Target, a DUF4157 domain-containing protein from Synechococcales: MDVLPALPPGKCITTLLAEADRLGVDVRWKQQPESAEPSGTYTALPGKPGYVTLQAAEQQDTDPRVCRLLAHEMVHVIQHWQANFVAVLPLGWPVDKSRLPRERVSTHEAEAFTAQWQPRRVIKALNELEPQRGLATSPSITPIDRGHEESQTKETTRGNSPELD

Starting minibinder: PIRLTAENRAVLEAAAESVREAIRSASGARRRRLRRVLAAIEYILANSVEGEVDGVKEITLELEDGEVTILLGQAKYRQ

Backbone model:
């Protein structure tokens, strides 16, 4: 088992953005002060690819934190895509508990927190996805903070039977 | 029982049909994942009653090997 050298942050970011574009996943960039911590969100839409929002100082194309954030959100793209866009489903990828921000993390987030440190794995999985028919490329400009007012938190309804098989 | 509006039930039924179609052309790990998604949707439908549930955009089931989150509307996953 050979250990590959770390992917440079610029290559990481550029490659992940190219895959998002190829797959029709819009990546929306929100400016924030240089002093603020970068952040990211994946917005899943039922039945079609969602979109990624990154909040960072403009032109963060060499920041290793941006590489990790983008890789994280692209895991959710894969989880959504592999579930035919009707769900977000764990992929069965290894989870490294030392990478988790807290003791209890949903499985799909645990996968993303782990794989953000493995952008080559994320890129390989993205390469295996086929663009949806009829999508060309995402628009270069999308409305910022206008498309959604998040007042409806997701409601978690736990089934009384956690096992379906 | 899980309360579903008629609209949410219709969304789940359409999602199940979409997944059944995708399963026919899938293989390997993708086929297994799609079968788990379908099982989750069918469980929800079989264990639901009609009722008003305002603003529900997703349903999460905890499975033996992790949870599955079924989308009824737009959902955000924030780091």
């Amino acid at each position: 088992m050979d250990v590959l050298p770390a992917l440079p942050p610029g290559k990481c970011i550029t490659t992940l953005l190219a895959e998002a574009d190829r797959l029709g996943v819009d990546v929306r960039w929100k400016q924030q002060p240089e002093s603020a911590e970068p952040s990211g969100t994946y917005t899943a839409l039922p039945g079609k690819p969602g979109y990624v929002t990154l909040q960072a100082a403009e032109q963060q194309d060499t920041d290793p934190r941006v590489c990790r954030l983008l890789a994280h959100e692209m895991v959710h793209v894969i989880q959504h895509w592999q579930a035919n866009f009707v769900a977000v489903l764990p992929l069965g990828w290894p989870v490294d508990k030392s990478r988790l921000p807290r003791e209890r993390v949903s499985t799909h987030e645990a996968e993303a927190f782990t794989a953000q440190w493995q952008p080559r794995r994320v890129i390989k999985a993205l390469n295996e996805l086929e663009p949806q028919r009829g999508l060309a490329t995402s628009p270069s400009i999308t409305p910022i903070d206008r498309g959604h007012e998040e007042s409806q938190t997701k409601e978690t309804t736990r089934g009384n039977s956690p096992e379906l098989d | 029982p899980i309360r579903l509006t008629a609209e949410n039930r219709a969304v789940l039924e359409a999602a199940a049909e979409s997944v059944r179609e995708a399963i026919r052309s899938a293989s390997g790990a993708r086929r297994r994942r799609l079968r788990r998604v379908l099982a989750a949707i069918e469980y929800i439908l079989a264990n639901s009653v009609e009722g008003e549930v305002d603003g529900v955009k997703e349903i999460t089931l905890e499975l033996e090997d992790g949870e599955v989150t079924i989308l009824l509307g737009q959902a955000k996953y924030r780091q």

Every structure and binding effect here is a computer prediction, not a measurement.

## Round 1

Is binding to the target preserved in the Q74F+A75R variant?

Prediction: No, it is greatly reduced. In a binder loop, Q74 rests against target T43 and L45, whereas F74 keeps only L45. R75 retains its strand's backbone hydrogen bond to target A44, but the binder shifts and its L71 leaves A44. The added bulk may be hard to accommodate.

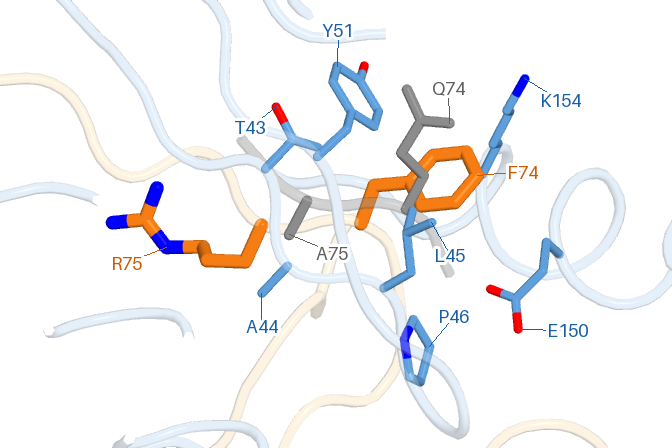
Q74F+A75R near target T43, A44 and L45, with old side chains gray, new ones orange and target residues blue. These views use one predicted model apiece and draw its polar contacts as dashes; only those that persist from model to model count as bonds in the text.

## Round 2

Any binding penalty from E67D+V68A?

Prediction: Yes, a penalty. On binder strand 4, E67 touches target S106 and hydrogen-bonds to T107, while V68 lies against target L89. D67 loses those contacts and A68 only grazes L89, so the shorter side chains probably lack the reach.

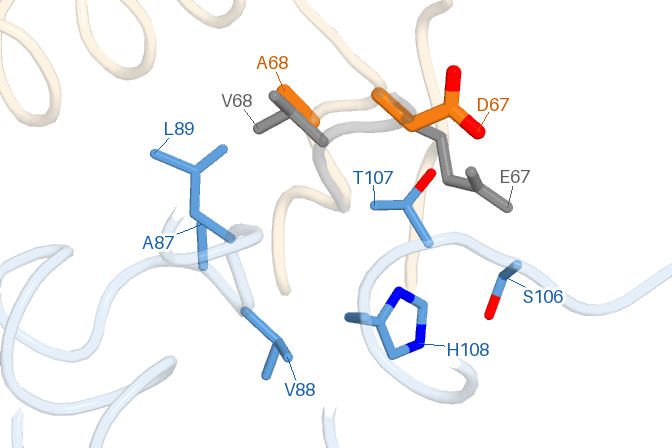
E67D+V68A beside target L89, S106 and T107.

## Round 3

Verdict on G73M+Q79Y?

Prediction: Strongly detrimental. At the binder's tip, Y79 keeps the backbone bond to target G40 but trades target F113 for a hydrogen bond to Q116. M73, like the glycine before it, hardly meets the target. The binder shifts, perhaps because its loop needs glycine's flexibility or the ring fits poorly.

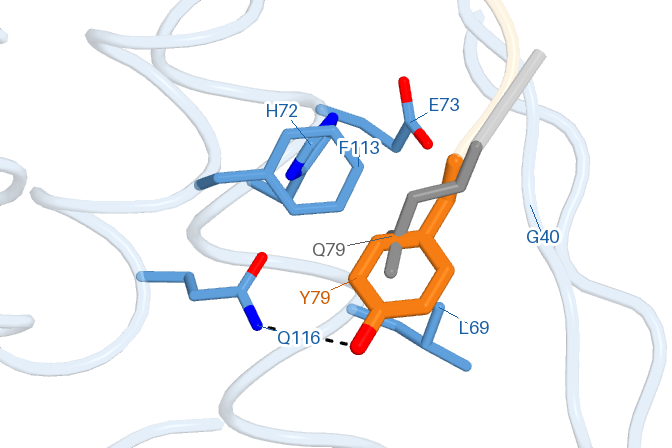
Q79Y among target G40, H72, F113 and Q116.

## Round 4

Does the A15L+R30N variant preserve binding?

Prediction: No, it falls sharply. On binder helix 1, L15 touches target V86 as alanine does. On helix 2, the shorter N30 keeps arginine's hydrogen bond to target Q82 but loses the one to the W81 backbone. Binder V37 also leaves target A83 and A87, suggesting a less snugly seated helix.

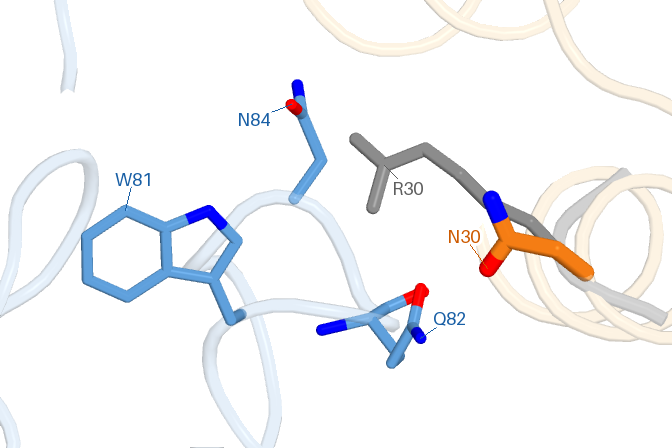
R30N near target W81 and Q82.

## Round 5

Is there a binding cost to R33Y+L71M?

Prediction: Yes, a heavy one, and the variant cannot be placed reliably on the target. In the parent, R33 on helix 2 lies against target L89 and L91, while L71 on strand 4 nestles among target A44, P46, V86 and A87. Either replacement could spoil this largely nonpolar fit.

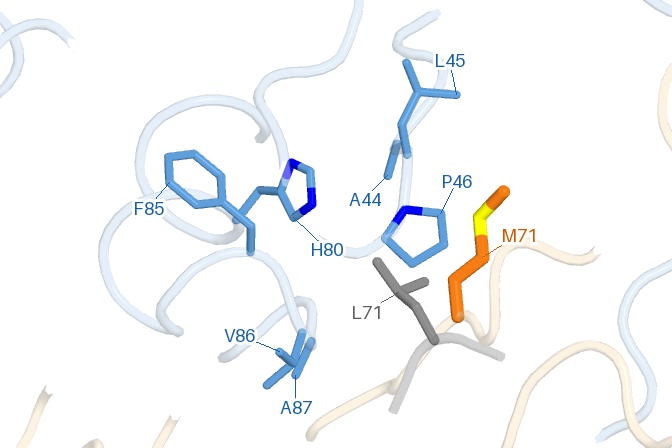
L71M, laid onto the parent's pose, among target A44, P46, V86 and A87.

## Round 6

What is the verdict on E58D+V68T?

Prediction: Very detrimental. Binder position 58 has no lasting target contact in either form. T68 still meets target L89, but brings a hydroxyl to a nonpolar partner, a possible mismatch. The binder moves, separating its L71 from target A87 and its Y77 from target A44.

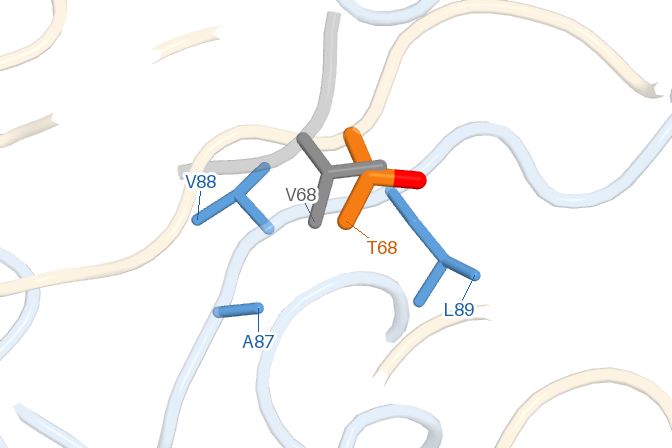
V68T next to target L89.

## Round 7

Is binding preserved with L63Q+L72Q?

Prediction: No, it is much weaker. These binder loop positions contribute little directly, with only 72 brushing target P46 before and after. Yet the binder shifts, and its Q74 and K76 lose target L45 and T41, respectively. The leucines may support the binder's own fold.

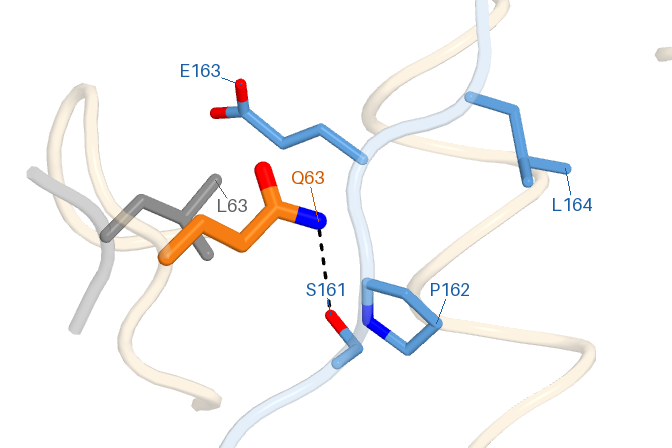
L63Q with target S161 through L164.

## Round 8

Any penalty from A39F+I70V?

Prediction: None; it's a bonus, and this variant becomes the parent. Position 39 on binder helix 2 makes no steady target contact, and position 70 on strand 4 only skims target V86 and A87, before and after. The binder repositions and its E67 gains target H108, so the benefit may be indirect.

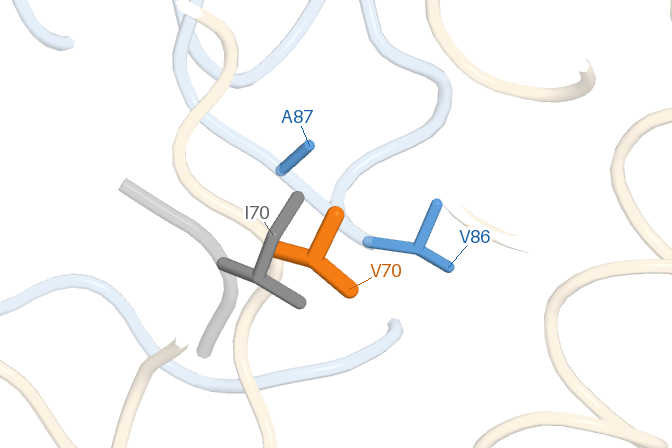
I70V near target V86 and A87.

## Round 9

Verdict on A10I+Q74D?

Prediction: Neutral, so the parent stays. Position 10 on binder helix 1 remains clear of the target, and D74 keeps target L45 while losing T43. Binder E67 loses target H108, and contacts appear with target T153, T157 and P162, without evident net benefit.

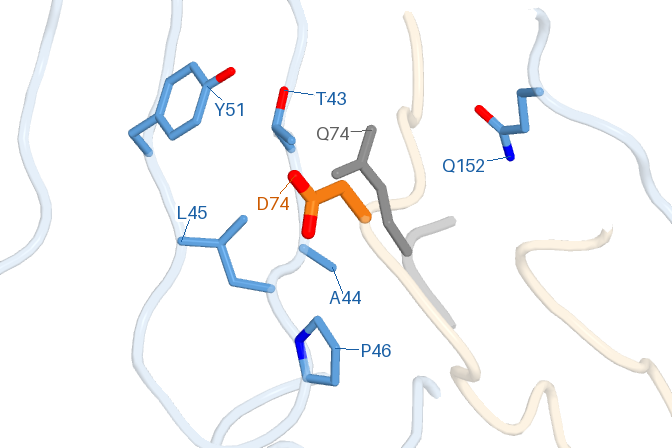
Q74D beside target T43 and L45.

## Round 10

Does binding hold up in the Q74F+K76Y variant?

Prediction: No, it is reduced. Binder F74 keeps target T43 and L45, while Y76 on strand 5 keeps T43 and adds target Q152. The contacts don't explain the decline.

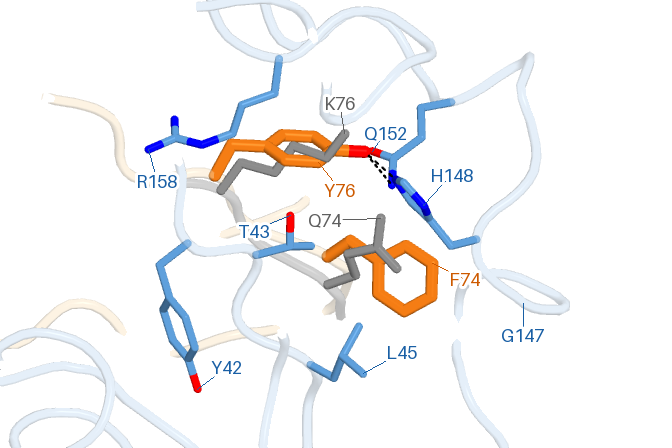
Q74F+K76Y near target T43, L45 and Q152.

## Round 11

Does E67L+L72I carry a binding penalty?

Prediction: Yes, a large one. The parent's E67 hydrogen-bonds to the backbone and side chains of target T107 and H108. Leucine's side chain cannot do this, and touches only target S106. Binder position 72 still just grazes target P46, making the lost polar bonds the likelier cause.

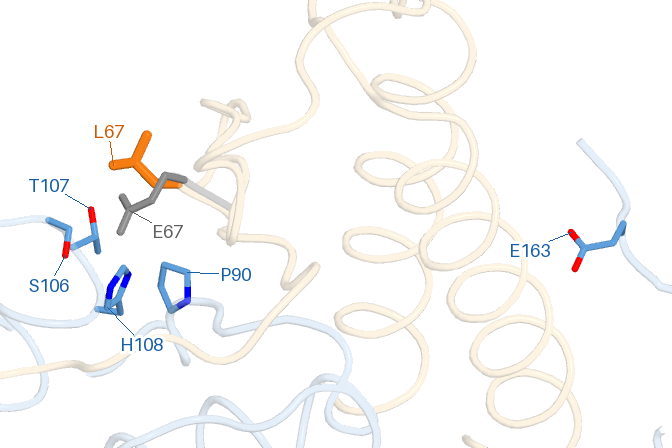
E67L beside target S106, T107 and H108.

## Round 12

And the verdict on L71Y+Q74D?

Prediction: Severely detrimental, with no dependable bound arrangement. The parent's L71 fits against target P46, V86 and A87, where tyrosine may be too large. Since Q74D is tolerated alongside A10I, suspicion falls mainly on L71Y.

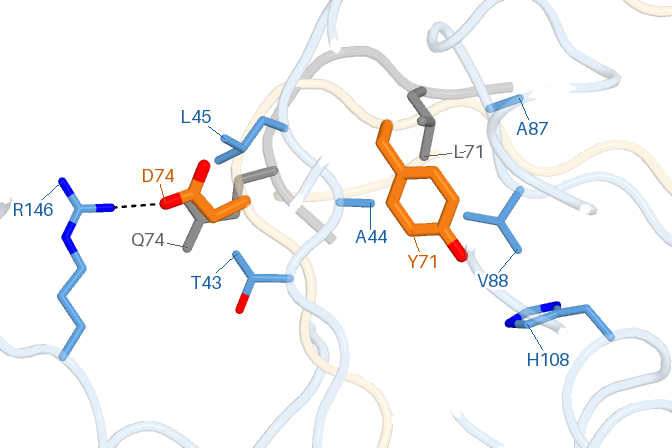
L71Y+Q74D near target T43, L45 and A87.

## Round 13

Is binding retained with L71E+G73V?

Prediction: No, it drops steeply, and the binder's placement is uncertain. Glutamate would put a charge into the nonpolar patch that binder L71 occupies. Valine could also strain the loop at binder G73, which only brushes target A44 and P46.

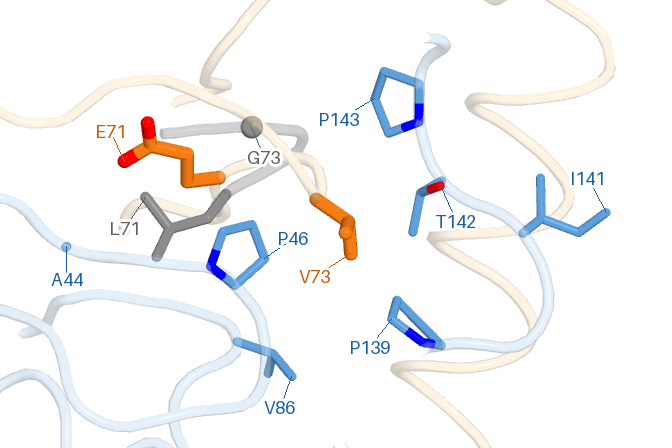
L71E+G73V, laid onto the parent's pose, near target A44, P46 and V86.

## Round 14

Any binding penalty from R33I+Y77F?

Prediction: None; binding improves, and this becomes the parent. Binder I33 gives up arginine's hydrogen bond to the target L91 backbone, but stays against L89 and L91 and adds Q82. On strand 5, F77 keeps tyrosine's backbone bond to target Y42 and its contacts with A44, H76, V88 and H108. Less polar side chains may suit both sites, though neither mutation is tested alone.

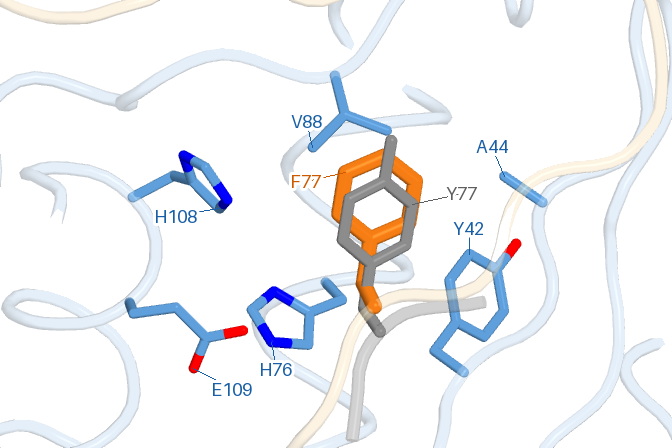
Y77F among target Y42, A44, H76, V88 and H108.

## Round 15

Verdict on E62K+L71H?

Prediction: Highly detrimental. Binder position 62 stays off the target. H71 keeps the backbone bond to target V86 but abandons A44 and P46, touching A87 and V88 as the binder shifts. A polar ring seems a poor substitute for leucine here.

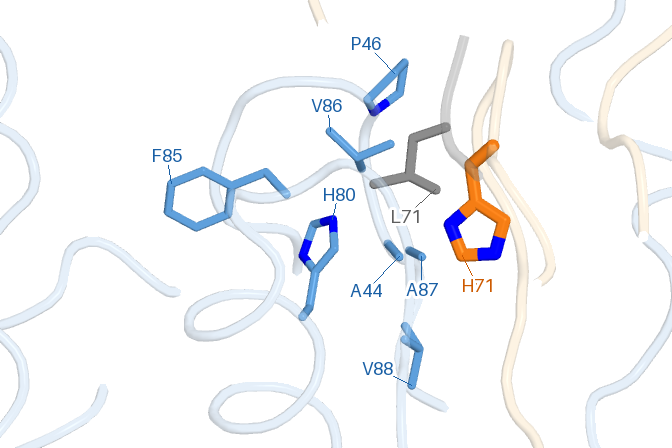
L71H among target A44, P46, V86, A87 and V88.

## Round 16

Is binding preserved in the V56A+E62D variant?

Prediction: Yes, essentially preserved, and the parent is unchanged. Neither binder position, 56 in a loop or 62 on strand 3, steadily touches the target before or after, which plausibly explains the tolerance.

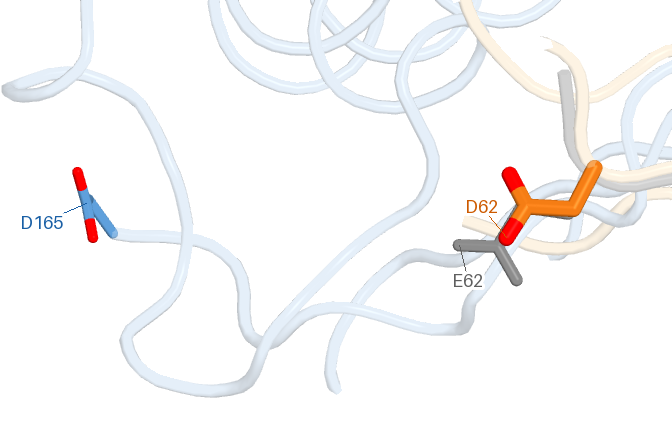
E62D with target D165.

## Round 17

Any cost to binding from L34A+V70F?

Prediction: Yes, a severe one, and no trustworthy complex emerges. The parent's L34 on helix 2 rests on target A83, while its V70 only skims target V86 and A87. Alanine may leave a gap, or phenylalanine may crowd the binder's interior.

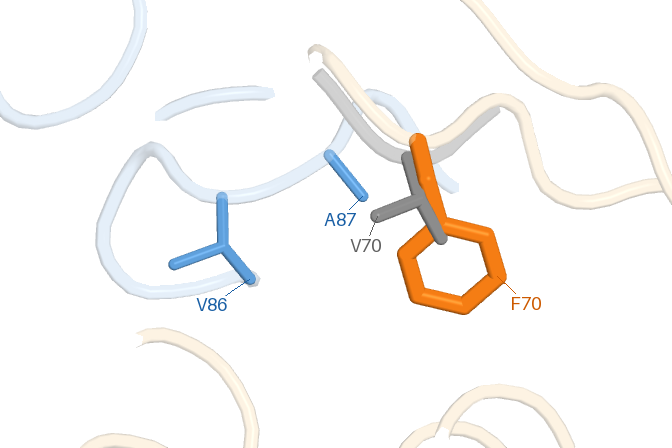
V70F near target V86 and A87.

## What the predictions favor

The best design comes from round 14 and carries R33I+A39F+I70V+Y77F, with predicted binding far better than the starting design's.

Final sequence: PIRLTAENRAVLEAAAESVREAIRSASGARRRILRRVLFAIEYILANSVEGEVDGVKEITLELEDGEVTVLLGQAKFRQ

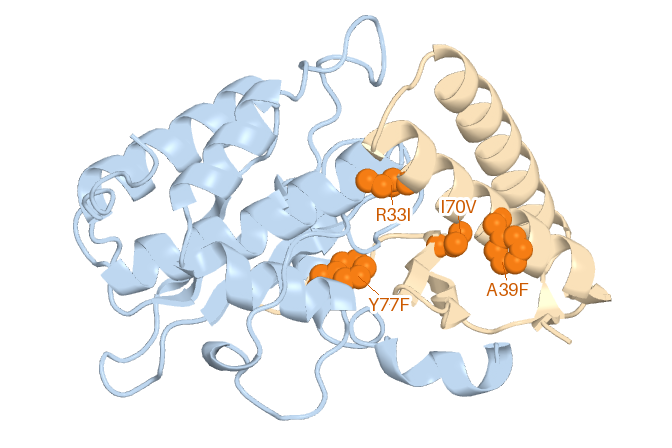
The final complex, with the target pale blue, the binder pale orange and side chains that differ from the start as orange spheres.

The confidently predicted interface rests on backbone pairing: binder T69 and L71 bond to target V88 and V86, and binder A75, F77 and Q79 to target A44, Y42 and G40. Because mutations come in pairs, individual side-chain preferences remain inferences.

The predictions favor nonpolar binder side chains around that pairing: L71 against target A44, P46, V86 and A87, F77 against H76, V88 and H108, and V68 against L89. From the helices, binder A15, I33, L34 and V37 cover target A83, V86, A87, L89 and L91. Polar partners matter too, with binder S18 bonding to target N84, the long R30 reaching W81 and Q82, and E67 reaching T107.

The predictions argue most consistently against replacing binder L71. They also discourage shortening R30, E67 or V68, making 67 nonpolar or 68 polar, adding bulk at 70 or 73, placing phenylalanine at 74, and making L63 and L72 polar together, however little that pair touches the target.